Scientist: The target is a histidine kinase N-terminal domain-containing protein from Eubacteriales.

Target sequence: MTNTIKKISTAQTYLNNNEIEKIIEVSKSLDLMASFYEADVFIDVLSKFDDEAIVVAHGRPKEKSMYCENVIGKKALIENEPGVIKCLKTGERVRDIKALTQEYKLVKQNIQPITLDDKVLAVLIVEKDISSEVKNAFNASEDEENKN

Starting minibinder: SRLLYNVGMLLDGKDQLVVFIGLDGGIVIVVFDENDKVVKVKKYSPKSAKKLAKKIRKLYKKYLNVPDDDEDAPEKRKKLAKKMAKAAKKLLKE

Structure prediction before any mutation:
């Protein structure tokens, strides 16, 4: 985790060494946060390109991670993850933004900045699985889909 | 990306409508109430012949084809996303 954060941040961002070390410090608690929230937790950084973020760390809940593949190094674009980009650019927390995984799992994102001296370095993202709500609503509305 | 593309979002009164589009052209429309509870989900296969589903897929292709080096790309993508979300709202009423 630490070596990967350094490699991605050095190659693909404008973050300096002190800023990268702050991100590494936060990353040491990611697995604990994921277990406490029972959710996948990510750290994303803003790339050198506008409106593009990169996943640098992933905290996995022990029993319920939604992600089988390694997503570190993958890009988050404003088109897919507008809350991530908004928080990176403004420093404002984004609560309860909806997203859908490629496996059709509906998630709710809560996103907050990681800062050093009031500069936003990265964002912390908690992704709560809300797919049980989708399955319940889908089952109740399947007959109505045929009429609509 | 680890997520399906969230390419359109509308507020309609107190409800929030979100459109997700897969690379295969599959469409998922989800409506949330003011308490973030899911009140409606509709899925449309990549091959759905419905006119509005075809329109959404055409708009999505245009959205994907906006050149990244175009200085107006973010604004062009935003306008296309709004059109997709409006078409999705009409599709739900069919």
């Amino acid at each position: 985790m630490t070596n990967t954060i350094k490699k991605i941040s050095t190659a693909q961002t404008y973050l300096n060494n002190n800023e990268i070390e702050k991100i590494i410090e936060v990353s040491k608690s990611l697995d604990l946060m994921a277990s406490f929230y029972e959710a996948d937790v990510f750290i994303d950084v803003l790339s050198k390109f506008d409106d593009e973020a990169i996943v640098v760390a992933h905290g996995r809940p022990k029993e319920k991670s939604m992600y089988c593949e390694n997503v570190i190094g993958k890009k988050a674009l404003i088109e897919n993850e507008p809350g991530v980009i908004k928080c990176l650019k403004t420093g404002e927390r984004v609560r309860d933004i909806k997203a859908l995984t490629q496996e059709y799992k509906l998630v709710k994102q809560n996103i907050q900045p990681i800062t050093l001296d009031d500069k936003v370095l990265a964002v912390l993202i908690v992704e709560k699985d809300i797919s049980s709500e989708v399955k319940n609503a889908f089952n109740a509305s399947e007959d109505e889909e045929n009429k609509n | 990306s680890r997520l399906l593309y969230n390419v359109g979002m509308l507020l309609d009164g107190k409800d929030q409508l979100v459109v997700f589009i897969g690379l295969d052209g599959g469409i998922v429309i989800v409506v949330f109430d003011e308490n973030d509870k899911v009140v409606k989900v509709k899925k449309y296969s990549p091959k759905s012949a419905k006119k509005l589903a075809k329109k959404i897929r055409k708009l999505y292709k245009k959205y994907l084809n906006v050149p990244d080096d175009d200085e107006d790309a973010p604004e062009k993508r935003k306008k296309l996303a709004k059109k997709m979300a409006k078409a999705a709202k009409k599709l739900l009423k069919e």

Colleague: Every structure and binding outcome here is computed, not measured.

Scientist: The first step is Y5M. The binder's Y5, on its first strand, rests against the target's N80. What happens?

Colleague: Predicted affinity stays about the same, so the starting design stands. M5 lies against the target's E79 instead, and the binder's D36 stops packing on the target's K98. The aromatic ring seems dispensable here.

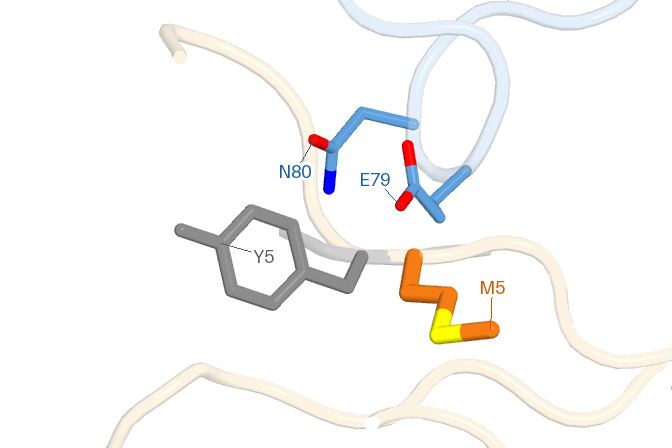
Y5M near the target's E79 and N80, with the old side chain gray, the new one orange and target residues blue. Only one of the repeated predictions is pictured each time, with dashes for its possible hydrogen bonds; the discussion ignores those that don't recur across predictions.

Scientist: Next come S1W, K37N and L92T. The binder's S1 makes a backbone hydrogen bond to the target's Q102, while K37 and L92 only graze the target's E133 and N148.

Colleague: The variant is expected to be a weaker binder and is dropped. It has no reliable docked position. Tryptophan may be too bulky at the binder's tip, but any of the edits could be responsible.

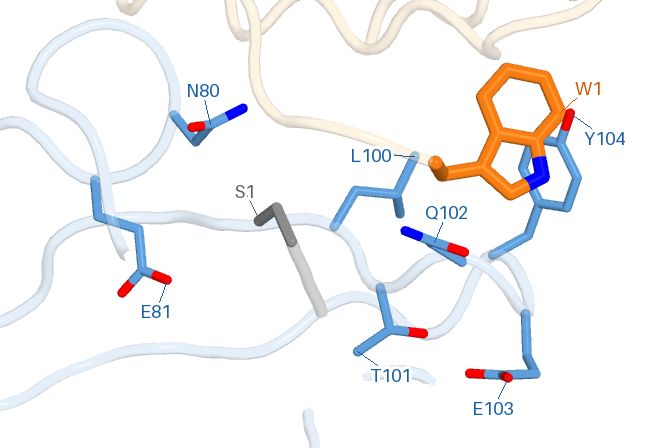
S1W, overlaid on the earlier pose, near the target's N80, E81 and L100 through Y104.

Scientist: What about F20Q? The binder's F20, on the second strand, packs against the target's A99 and L100.

Colleague: Predicted affinity falls, and the model cannot place the binder with confidence. Those target side chains are nonpolar, so a polar amide is probably a poor substitute for the ring covering them. F20 stays.

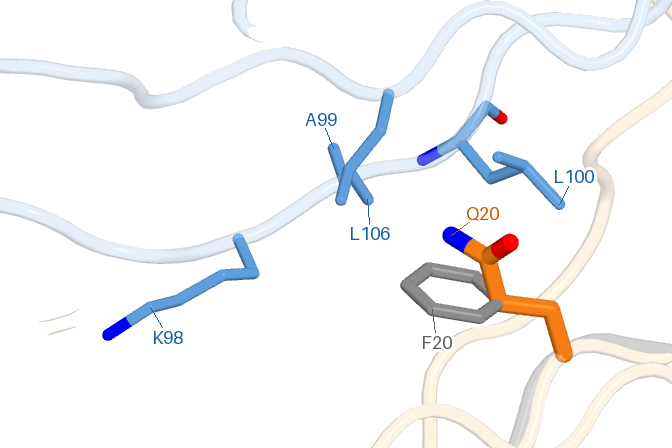
F20Q, overlaid on the earlier pose, with the target's K98, A99, L100 and L106.

Scientist: Now F32Y, R77N and E94G. On the binder's third strand, F32 lies against the target's K98 and L106. Helical R77 has no steady partner, and terminal E94 just brushes the target's N148.

Colleague: The set is computed to be unfavorable and is discarded. How it docks is uncertain. Tyrosine's hydroxyl might fit poorly there, though losing arginine or adding glycine could also unsettle the binder.

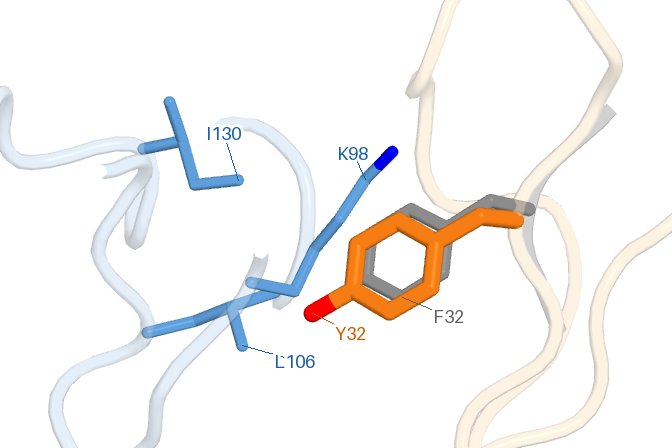
F32Y, overlaid on the earlier pose, beside the target's K98, L106 and I130.

Scientist: And D36A? The binder's D36, on the fourth strand, packs against the target's K98 and forms a salt bridge with it.

Colleague: A weaker binder is expected, with no dependable pose, so D36 remains. Alanine cannot pair with lysine's positive charge, which suggests that the salt bridge helps hold this edge in place.

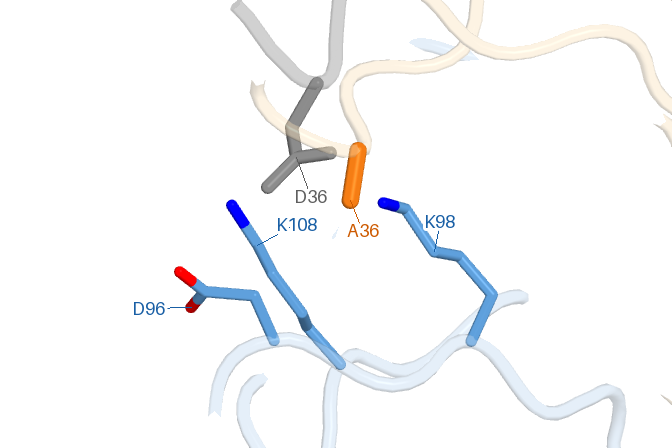
D36A, overlaid on the earlier pose, near the target's D96, K98 and K108.

Scientist: The next step combines L3A, N6P and K37N. The binder's L3, in the opening loop, packs on the target's E81, A99 and T101. N6 and K37 lightly touch the target's K98 and E133, respectively.

Colleague: Predicted affinity falls, and the edits are set aside. No trustworthy complex emerges. Alanine would fill less space than leucine, and proline could disrupt the first strand by removing a backbone hydrogen-bond donor, but their effects cannot be separated.

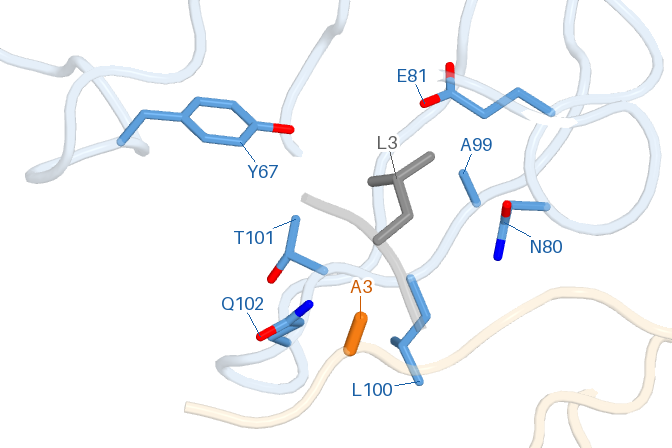
L3A, overlaid on the earlier pose, among the target's Y67, N80, E81 and A99 through Q102.

Scientist: What of F32A, D36S and K37R? The binder's F32 and D36 both meet the target's K98, F32 also covers its L106, and K37 grazes its E133.

Colleague: Together they are computed to be unfavorable, leaving the starting design as the best design so far. The binder's placement is again unclear. Removing both a ring and a charge around the target's K98 is a plausible cause, consistent with D36A.

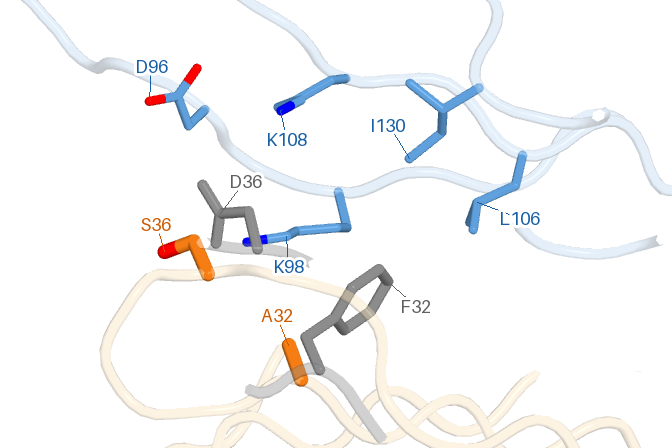
D36S and F32A, overlaid on the earlier pose, with the target's D96, K98, L106, K108 and I130.

Scientist: Then L3H, L4F and K42S. The binder's L3 sits against the target's E81, A99 and T101. L4 pairs its backbone with the target's L100 and packs on L100, Q102 and Y104. On the fourth strand, K42 hydrogen-bonds to the backbone of the target's N148.

Colleague: Predicted affinity rises, and all three edits enter the best design so far. H3 keeps leucine's packing partners, adds the target's L100, and hydrogen-bonds to its Y67, E81 and E127, with a backbone bond to Q102. F4 retains the old contacts and also reaches the target's T101. S42 only skims the target's E145 and N146. Histidine plausibly suits a site lined with acids and a hydroxyl, though this step cannot apportion the credit.

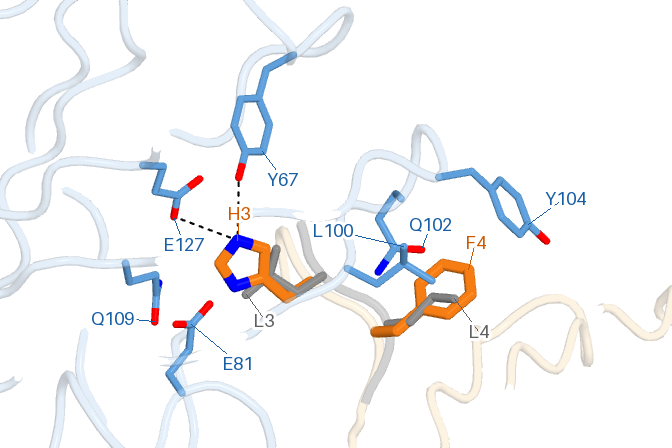
L3H and L4F with the target's Y67, E81, L100, Q102, Y104, Q109 and E127.

Scientist: What does the reversal F4L do? The binder's F4 now spans the target's L100, T101, Q102 and Y104.

Colleague: It is expected to give a weaker binder, so F4 is retained. Leucine preserves the backbone pairing but loses the target's T101. The binder's S1 also loses its bond to the target's Q102, although H3 gains contact with the target's Q109. This isolates a benefit of phenylalanine, probably its broader packing surface.

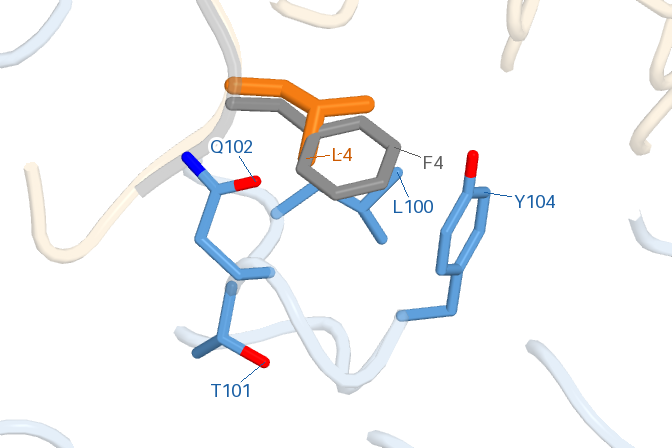
F4L against the target's L100, T101, Q102 and Y104.

Scientist: Next are Y5E, K43L and K93Q. The binder's Y5 touches the target's N80, and K43, on the fourth strand, lies along the target's Y104 and F138. Helical K93 has no lasting contact.

Colleague: This combination is computed to be unfavorable and is not kept. E5 sits against the target's E79, L43 keeps Y104 but loses F138, and Q93 still has no steady partner. The binder's R2 also slips off the target's V71. Repulsion between the glutamates or leucine's shorter reach could each contribute.

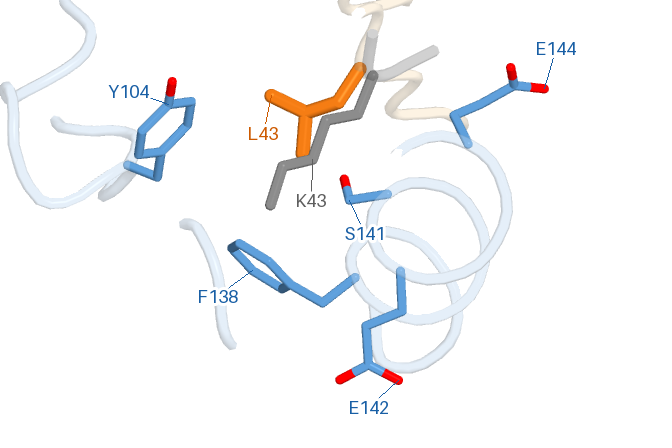
K43L near the target's Y104, F138, S141, E142 and E144.

Scientist: How about R2F, V28L and L92H? In the opening loop, the binder's R2 forms salt bridges with the target's D44, E81 and E127, packs on its F42, Y67 and V71, and pairs backbones with Q102. Third-strand V28 meets the target's L100, Y104 and F138. L92 has no stable contact.

Colleague: Predicted affinity falls sharply, and the variant, which has no convincing pose, is dropped. Phenylalanine cannot supply arginine's salt bridges, and leucine might crowd the space valine occupies. Neither explanation is tested alone here.

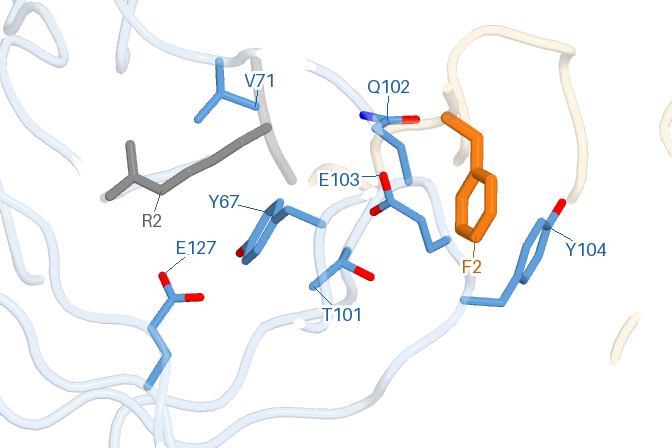
R2F, overlaid on the earlier pose, with the target's Y67, V71, T101 through Y104, and E127.

Scientist: Now V41A. The binder's V41, on the fourth strand, packs against F138 in a target helix.

Colleague: This is expected to be a much stronger binder, and it becomes the best design so far. A41 still touches the target's F138 and gains a backbone hydrogen bond to its S141. The smaller side chain may let the strand settle closer to the helix.

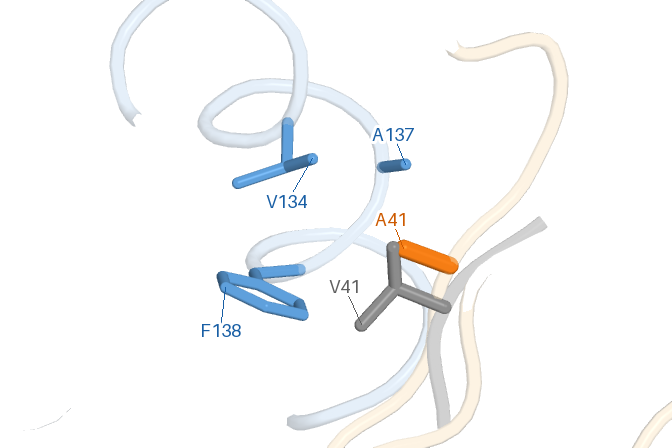
V41A beside the target's V134, A137 and F138.

Scientist: And R2M? The binder's R2 still pairs with the target's D44, E81 and E127, bonds to Q102's backbone, and packs on F42, V55, Y67 and V71.

Colleague: The edit is computed to be unfavorable, so arginine stays. M2 makes only glancing contact with the target's K75, N80 and Q102. The binder's S1 also loses its packing on the target's N80 and its bond to Q102. Methionine is long but neutral, so positive charge probably anchors the loop in this acidic site.

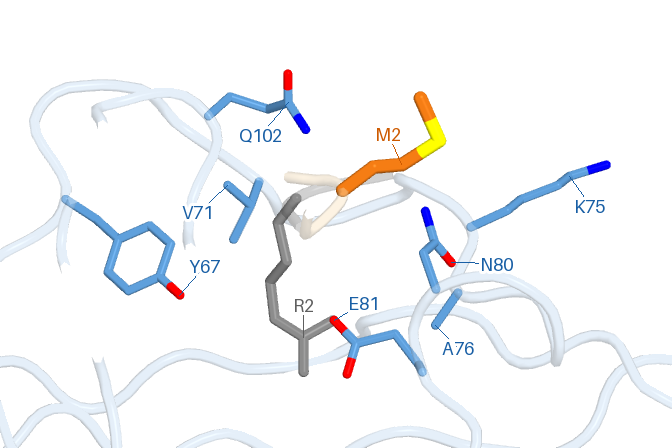
R2M with the target's Y67, V71, K75, A76, N80, E81 and Q102.

Scientist: What about G26S, A41V and Y63F? The binder's G26, on the third strand, grazes the target's Y104. A41 contacts the target's F138 and S141, and Y63, in the first helix, rests on the target's E79.

Colleague: Predicted affinity falls, and none is carried forward. S26 gains a hydrogen bond to the target's Y104, and F63 still meets E79. V41 packs on the target's V134 but loses F138 and the S141 bond. Restoring valine is the likeliest cause, given V41A's effect alone.

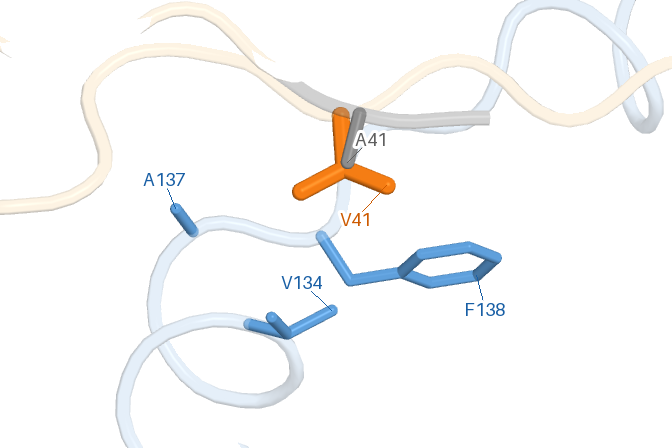
A41V beside the target's V134, A137 and F138.

Scientist: Then F32W, where the binder's F32 packs on the target's K98 and L106?

Colleague: A stronger binder is expected, and the edit is kept. W32 has the same partners, while the binder's V30 gains contact with the target's V134. The larger ring may cover the leucine and the lysine's carbon chain more fully, though the contacts alone do not establish that.

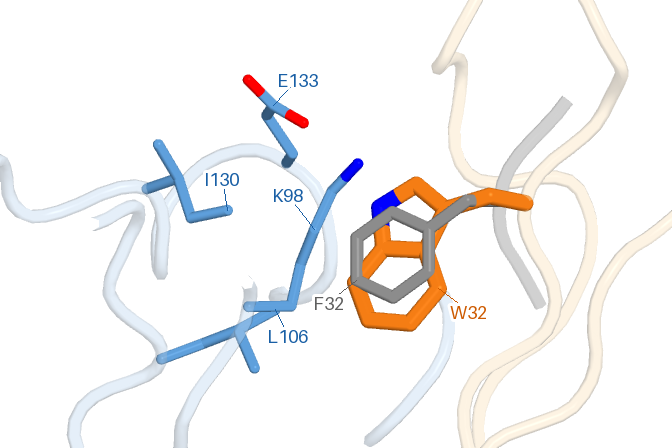
F32W with the target's K98, L106, I130 and E133.

Scientist: Which design is best overall?

Colleague: The one carrying L3H, L4F, F32W, V41A and K42S. Its predicted affinity is far above the starting design's, and its interface is modelled with confidence.

Final sequence: SRHFYNVGMLLDGKDQLVVFIGLDGGIVIVVWDENDKVVKASKYSPKSAKKLAKKIRKLYKKYLNVPDDDEDAPEKRKKLAKKMAKAAKKLLKE

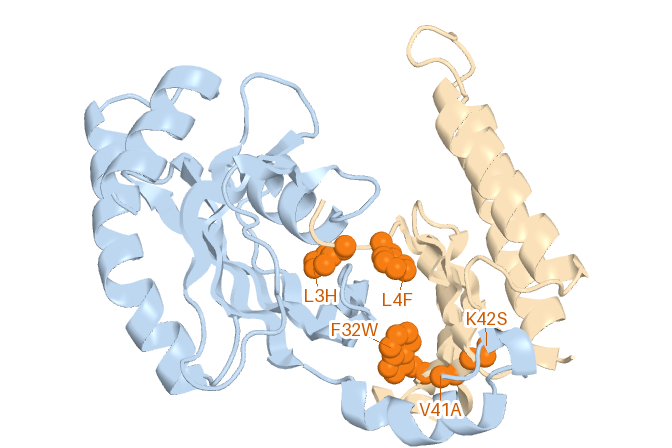
The final complex, with the target pale blue, the binder pale orange and side chains that differ from the start as orange spheres.

Scientist: So what does this target want from a binder?

Colleague: In the opening loop, the predictions favor arginine at binder position 2, facing the target's D44 and E81, and phenylalanine at 4, over its L100 through Y104. Histidine at 3 offers hydrogen bonds to the target's Y67 and E127, though it was never tested alone.

On the binder's strands, they favor phenylalanine at 20 against the target's A99 and L100, tryptophan at 32 against its K98 and L106, aspartate at 36 paired with its K98 and K108, and a small alanine at 41 beside its helix. Binder position 5 tolerates methionine.

They argue against neutralizing binder positions 2 or 36, replacing the ring at 20 with a polar amide, shrinking 4 to leucine, or enlarging 41 to valine.